Engineer: This site on a bacterial peroxiredoxin mixes charged side chains with leucine, proline and polar backbone. How does a helical minibinder cover such a surface without stranding polar groups away from water?

The target sequence is MDEPLNLVLFSGTDDKLQAAAVLAAGAAALGKPVNVFLQYWALDAFRRDRIDRDHGLAPEAGPEGRTHVDDLRKAGQASWSETLRQAKDLGSIDIQACSLSMDLLGISESDLDPLVDGVEGVTAFYLNAGEGHMVFI

The starting binder is SEEEELIEELYDVLAEISRLKNKTWRAARKVKDEKEKERLEEIAEELKGMVLDIRDFLKENGISVEMYRRFIAELKKMVSELKKKVRQ

Predicted complex (target, then binder):
């Protein structure tokens, strides 16, 4: 319980972000700290004006992927962003934007949704990761 | 409306408290001294309680504008005090 789950999020599609949110929520429910590091397209999805928009699906979802997502929404599944907000209220989930990705995409800190806790570099993320599992999505 | 503006302000305060909670948990994991670690964990737990209190408050019906104002003012005062404690 003392070692965090460390999620490095690169992909910005709704299905991959949902997978990340489910993992974070599961770890938080077990009392396990979670560190999230947002890079590139995942970081772009966390912008205040984009986080609740449709980000599409990964290419492997194919034509049937949209139908599955629509069915889950009709069944009442929360969005990935709402899942993260709820999990963060109950657990220790720290969400940091990669400073290099911010620079490359021209994103300022004020552009980010309040769900994002701050901006840090990769070195700080590694130091905070400890010996916890590292997952790249 | 004034109520809508106060609700938005309450969400901003919630976000600030949530960020401080996670920052404090993160700081506690870095500290080697057990007494200092316990101090920071207690502060983070207090901040978690405040997050949950805000969420409960937001679910209630019939909240007056004056009640929103008082709650927000109290939260801001508590956050200011807890920020000082975190930096000790």
């Amino acid at each position: 319980m003392d070692e965090p789950l460390n999620l490095v999020l690169f992909s910005g599609t709704d299905d991959k972000l949902q997978a990340a949110a489910v993992l974070a929520a599961g770890a938080a429910a077990l009392g396990k700290p979670v560190n999230v590091f947002l890079q590139y397209w995942a970081l772009d999805a966390f912008r205040r004006d984009r986080i609740d928009r449709d980000h599409g699906l990964a290419p492997e979802a194919g034509p049937e992927g949209r139908t599955h997502v629509d069915d889950l929404r009709k069944a009442g599944q929360a969005s990935w962003s709402e899942t993260l907000r709820q999990a963060k209220d109950l657990g220790s989930i720290d969400i940091q934007a990669c400073s290099l990705s911010m620079d490359l995409l021209g994103i300022s800190e004020s552009d980010l949704d309040p769900l994002v806790d701050g901006v840090e570099g990769v070195t700080a993320f590694y130091l905070n990761a400890g010996e916890g599992h590292m997952v790249f999505i | 409306s004034e109520e809508e503006e106060l609700i938005e302000e309450l969400y901003d305060v919630l976000a600030e408290i949530s960020r401080l909670k996670n920052k404090t948990w993160r700081a506690a994991r870095k500290v080697k001294d057990e007494k200092e670690k316990e101090r920071l964990e207690e502060i983070a737990e207090e901040l978690k309680g405040m997050v949950l209190d805000i969420r409960d408050f937001l679910k209630e019906n019939g909240i007056s504008v004056e009640m929103y104002r008082r709650f927000i003012a109290e939260l801001k005062k508590m956050v200011s005090e807890l920020k000082k404690k975190v930096r000790q």

Analyst: Both shape and chemistry have to match. All structures and binding effects here are inferred by computation, not observed. Each round is compared with the parent, the best design so far. The starting binder has no reliably predicted placement on the target.

Engineer: What do the binder mutations Ala15→Thr, Lys21→Glu and Asn22→Tyr do?

Analyst: The variant is predicted to bind worse. All three lie in helix 1, but neither design docks convincingly, so contacts cannot explain the result.

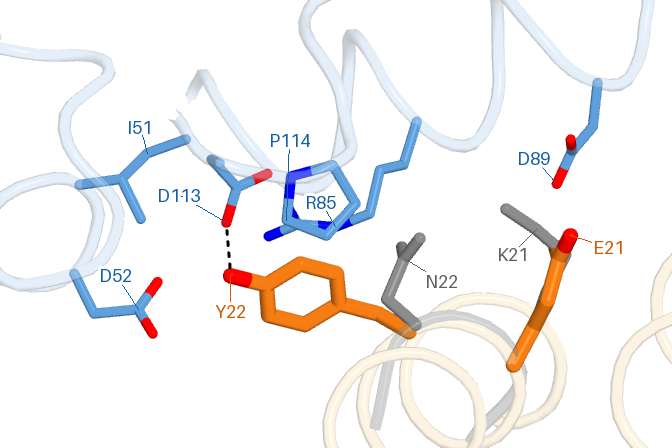
Asn22→Tyr and Lys21→Glu near target Arg85, Asp89 and Pro114, with old side chains gray, new ones orange and target residues blue. These views use one predicted model apiece and draw its polar contacts as dashes; the text follows the consensus of the predictions, so the two can differ.

Engineer: And Ala15→Ser?

Analyst: Predicted binding is essentially unchanged. The added hydroxyl leaves the pose uncertain, and the parent stays.

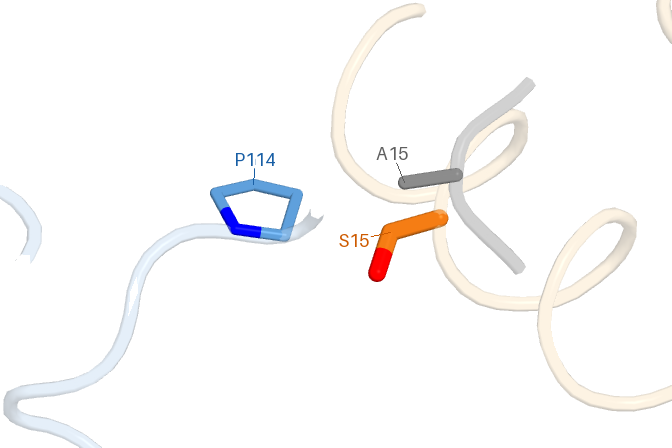
Ala15→Ser with target Pro114.

Engineer: What about Arg26→Asn, further along helix 1?

Analyst: This is computed to be unfavorable. A long cation becomes a short amide, with no dependable pose to interpret.

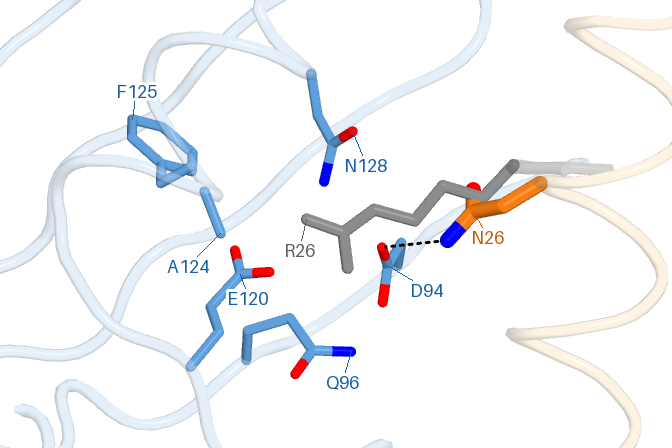
Arg26→Asn with target Asp94, Glu120 and Asn128.

Engineer: How does Arg19→Val fare?

Analyst: It is expected to be a weaker binder. Valine removes a charge and suits helices less well, though the placement remains unresolved.

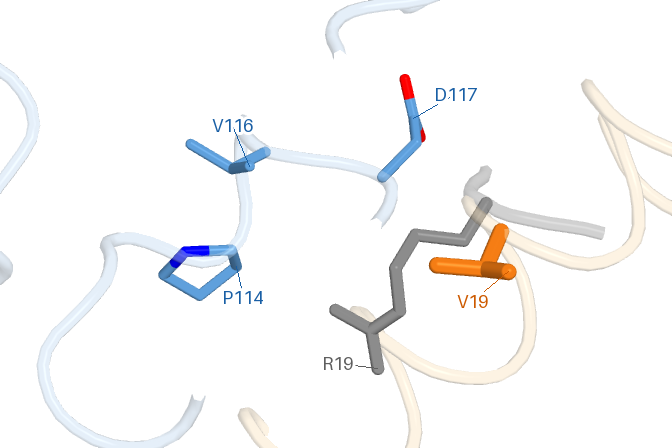
Arg19→Val with target Pro114, Val116 and Asp117.

Engineer: Lys30→Gln in helix 1, with Leu52→Ala in helix 2?

Analyst: The pair is predicted to bind worse. It sheds charge and hydrophobic bulk, but without a settled pose I cannot blame either loss.

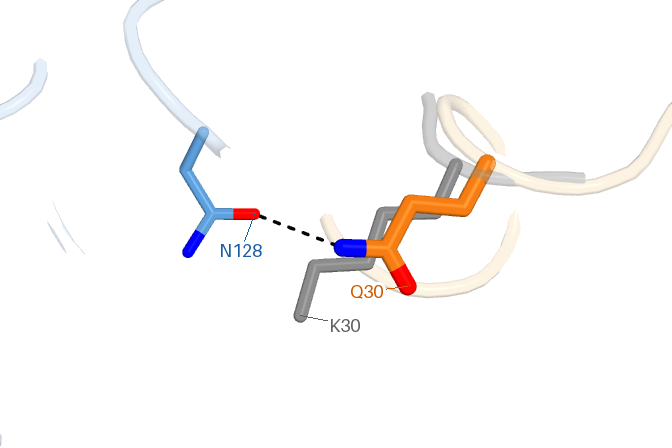
Lys30→Gln with target Asn128.

Engineer: What does reversing a charge with Arg19→Glu do?

Analyst: It is computed to be unfavorable, again without reliable docking. Both valine and glutamate trail arginine here, which suggests its length or charge is useful.

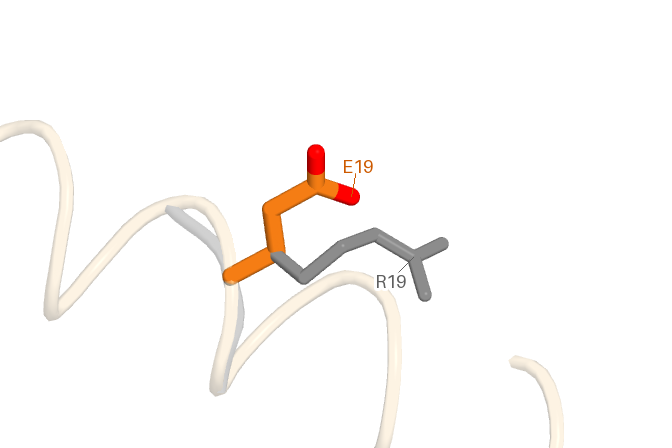
Arg19→Glu, with no target residue close enough to draw.

Engineer: And Arg19→Tyr, Lys21→His and Arg26→Glu together?

Analyst: A weaker binder is expected. Helix 1 loses considerable positive charge, but no trustworthy contacts reveal a cause. The starting design remains the parent.

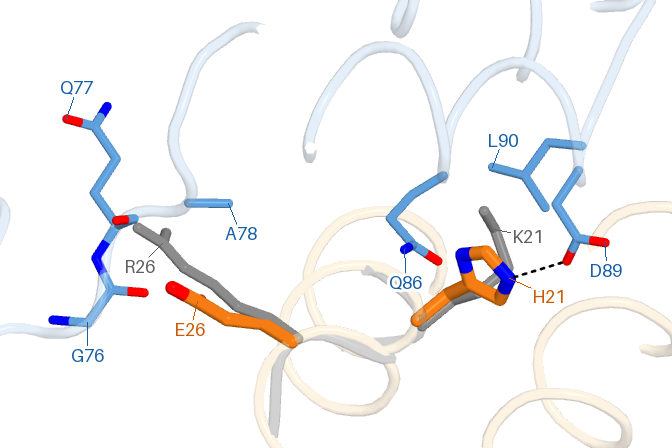
Arg26→Glu and Lys21→His with target Gln86, Asp89 and Leu90.

Engineer: What happens with Asn22→Val?

Analyst: The modelled interface improves, and this becomes the parent. A well-defined pose appears, with Val22 resting against target Asp94 and Asp117. Even acidic residues offer carbon atoms to lean on, and a compact nonpolar side chain may fit there without needing hydrogen-bond partners.

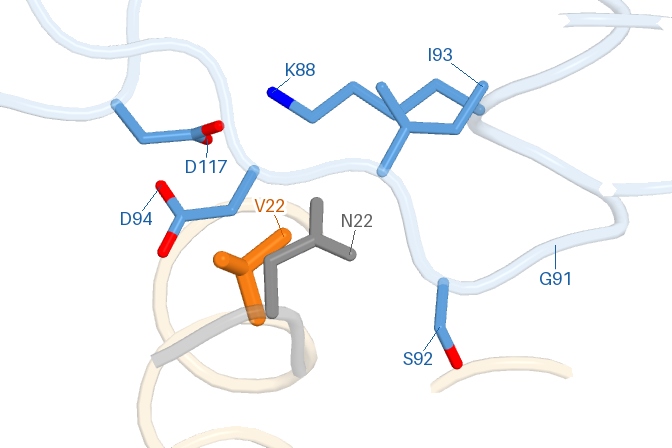
Asn22→Val with target Ile93, Asp94 and Asp117.

Engineer: How about Trp25→Gln, a turn along the same helix?

Analyst: It is predicted to bind far better and is carried forward. Tryptophan lay against target Pro33 and Ser92 and hydrogen-bonded to the serine. Glutamine gives up the proline but keeps both interactions with Ser92. Binder Arg26 now touches target Asn128, and binder Lys30 hydrogen-bonds to it. Removing the bulky ring may let the helix settle more favorably.

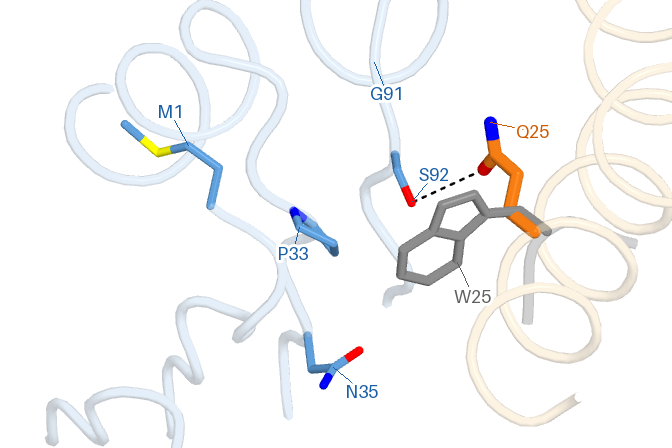
Trp25→Gln with target Pro33 and Ser92.

Engineer: What of Arg26→Lys with Val79→Lys?

Analyst: The modelled interface improves, so both join the parent. Arg26 formed salt bridges with target Asp94 and Glu120 and touched Asn128. Lys26 lies against Asp94 and pairs only with it, while binder Lys30 loses its hydrogen bond to Asn128. Position 79, in helix 3, has no lasting target contact before or after. The contacts do not explain the gain, and neither mutation can be credited alone.

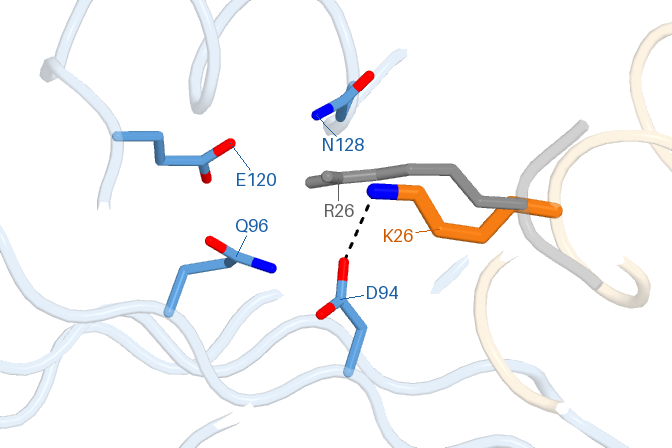
Arg26→Lys with target Asp94, Glu120 and Asn128.

Engineer: And Ala15→His?

Analyst: The modelled interface holds about level, so the parent stays. Alanine only grazed target Pro114, whereas histidine sits against it. However, binder Ser18 loses a hydrogen bond to target Lys88, and binder Arg19 loses its packing against target Asp117. The changes may cancel.

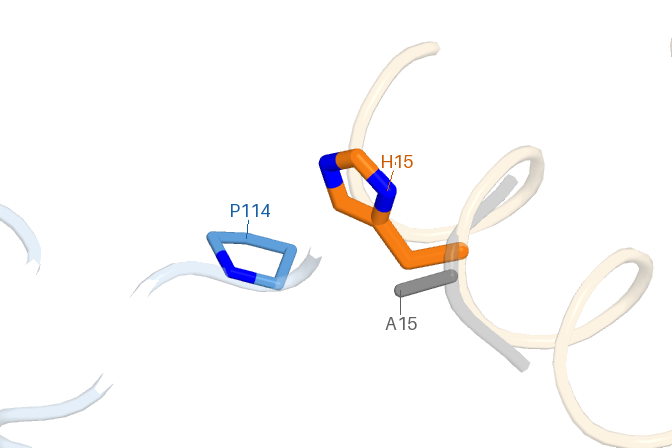
Ala15→His with target Pro114.

Engineer: What does Val51→Leu do in helix 2?

Analyst: The modelled interface deteriorates sharply. Valine fits against target Asp89, while leucine hardly reaches it despite being larger. Binder Arg55 also loses contact with target Arg85. Leucine branches further from the backbone, and that shape may disturb how the helix sits.

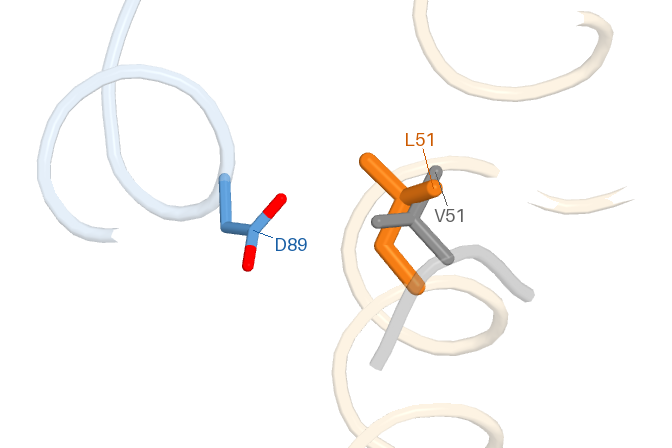
Val51→Leu with target Asp89.

Engineer: Suppose Ala15→His comes with Tyr11→Glu and Met78→Lys?

Analyst: That combination is expected to be a stronger binder and becomes the parent. His15 again meets target Pro114, and binder Arg19 again loses its packing against Asp117, but the Ser18 hydrogen bond is not lost. Positions 11 and 78, in helices 1 and 3, make no persistent target contact in either form. Since histidine alone was neutral, the new charges probably contribute indirectly, separately or together.

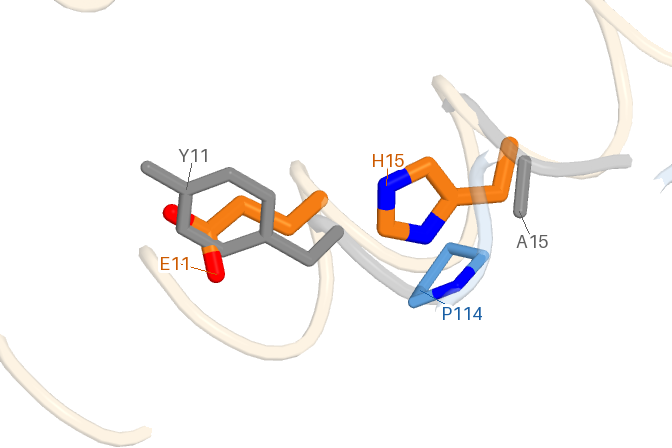
Ala15→His and Tyr11→Glu with target Pro114.

Engineer: What about Val22→Asn with Lys48→Arg?

Analyst: The variant is predicted to bind much worse. Asn22 trades valine's packing for hydrogen bonds to target Asp117 and the Ile93 backbone. In helix 2, Arg48 preserves lysine's contact with target Leu90 and its hydrogen bond to that backbone, while binder Arg55 gains packing against Asp89. The earlier advantage of valine makes Asn22 the likelier cause, perhaps because its new bonds do not repay the cost of shedding water.

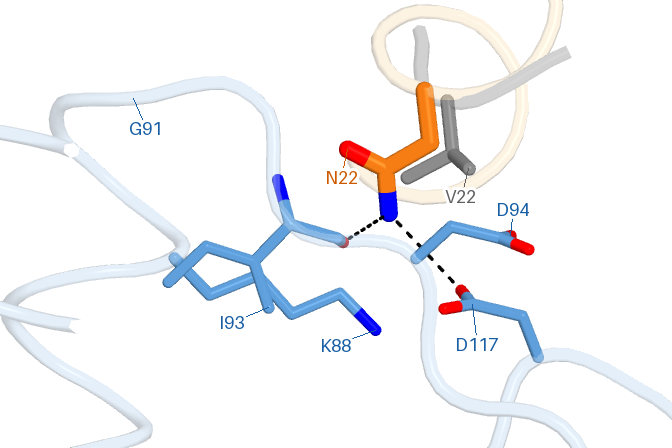
Val22→Asn with target Ile93, Asp94 and Asp117.

Engineer: And Gln25→Leu, Leu52→Trp and Arg55→Met?

Analyst: These are computed to be strongly unfavorable, and the pose becomes uncertain. In the parent, Gln25 touches target Ser92, Leu52 lies against Leu90, and Arg55 forms a salt bridge with Asp89. Lost polar groups or crowding by tryptophan could each be responsible.

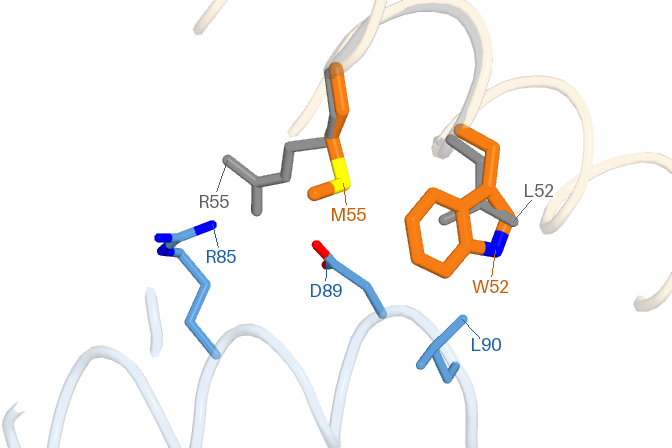
Leu52→Trp and Arg55→Met with target Arg85, Asp89 and Leu90.

Engineer: How does Lys26→Leu fare?

Analyst: It is expected to be a weaker binder. Leucine still contacts target Asp94 but cannot form the salt bridge, suggesting that the positive charge matters beyond filling space.

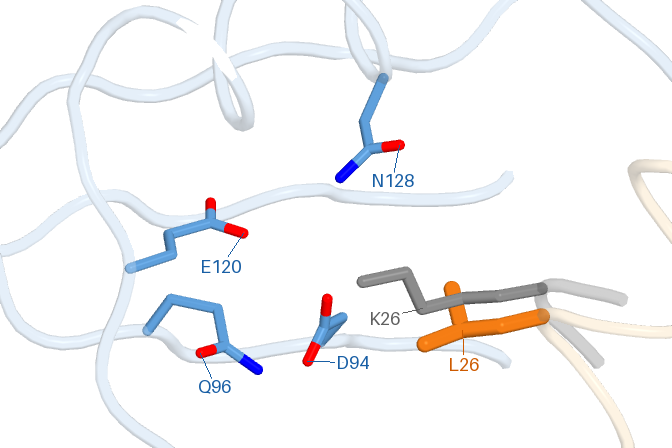
Lys26→Leu with target Asp94, Gln96 and Glu120.

Engineer: Gln25→Asn together with Lys48→His?

Analyst: The modelled interface deteriorates badly, leaving no reliable placement. Both side chains get shorter, so they may fail to reach target Ser92 and the Leu90 backbone, respectively. Their effects cannot be separated.

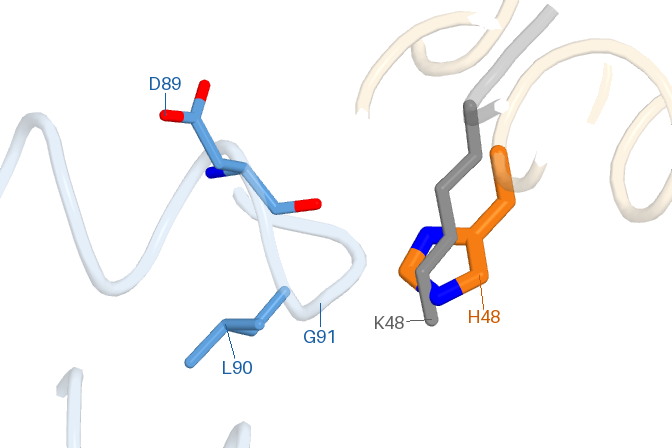
Lys48→His with target Asp89, Leu90 and Gly91.

Engineer: What do Lys26→Tyr, Arg29→Ile and Val51→Lys give?

Analyst: They are predicted to bind far worse, with no convincing pose. Tyrosine cannot reproduce the salt bridge to target Asp94. Isoleucine replaces a helix 1 arginine that touched target Met1 and Pro33 and hydrogen-bonded to Ser92. Lysine replaces the compact valine beside Asp89. Any of these could contribute.

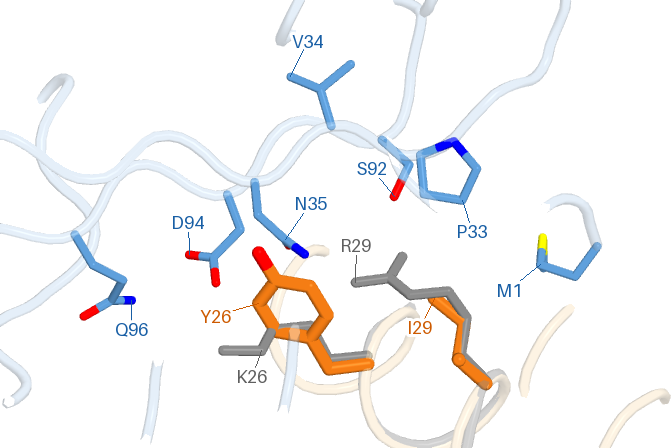
Lys26→Tyr and Arg29→Ile with target Met1, Pro33, Ser92 and Asp94.

Engineer: And Arg55→Lys?

Analyst: It is computed to be unfavorable. Lysine keeps the salt bridge to target Asp89 and packs against it, but loses arginine's contact with target Arg85. Although that contact puts like charges close together, flat guanidinium groups can stack, which may explain the preference for arginine.

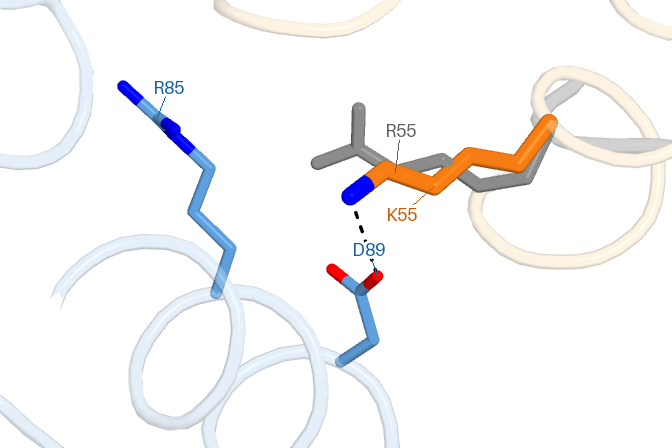
Arg55→Lys with target Arg85 and Asp89.

Engineer: Which design comes out best overall?

Analyst: The one carrying Tyr11→Glu, Ala15→His, Asn22→Val, Trp25→Gln, Arg26→Lys, Met78→Lys and Val79→Lys. It has a confidently modelled interface and is predicted to bind far better than the start.

Its sequence is SEEEELIEELEDVLHEISRLKVKTQKAARKVKDEKEKERLEEIAEELKGMVLDIRDFLKENGISVEMYRRFIAELKKKKSELKKKVRQ

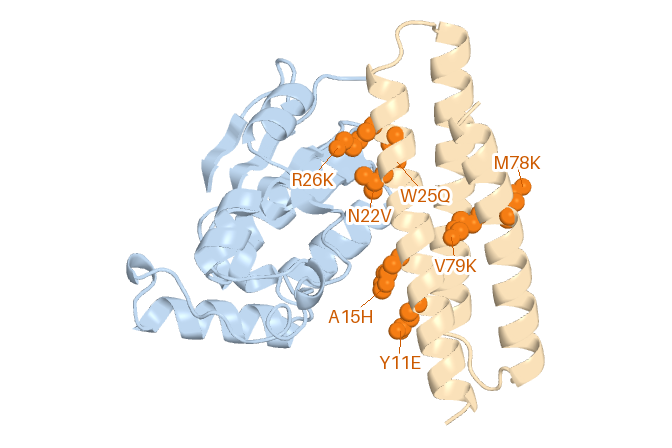
The final complex, with the target pale blue, the binder pale orange and side chains that differ from the start as orange spheres.

Engineer: So what does this target want from a binder?

Analyst: On helix 1, the predictions favor compact Val22 against target Asp94 and Asp117, Gln25 beside Ser92, and a cation at 26 pairing with Asp94. On helix 2, they favor Val51 and Arg55 at target Asp89, with the arginine also meeting Arg85.

Other positions support the modelled interface, though their individual value is less certain. Long, basic binder side chains supply hydrogen bonds: Arg19 to the target's Val116 backbone, Lys21 to the Lys88 and Gly91 backbone, Arg29 to Ser92, and Lys48 to the Leu90 backbone. Binder His15 and Leu52 cover target Pro114 and Leu90, respectively.

The predictions disfavor asparagine at 22, tryptophan at 25, leucine at 26 or 51, and lysine at 55. They also argue against stripping positive charge from the binding face, or assuming that a larger side chain or an extra hydrogen bond makes a better fit.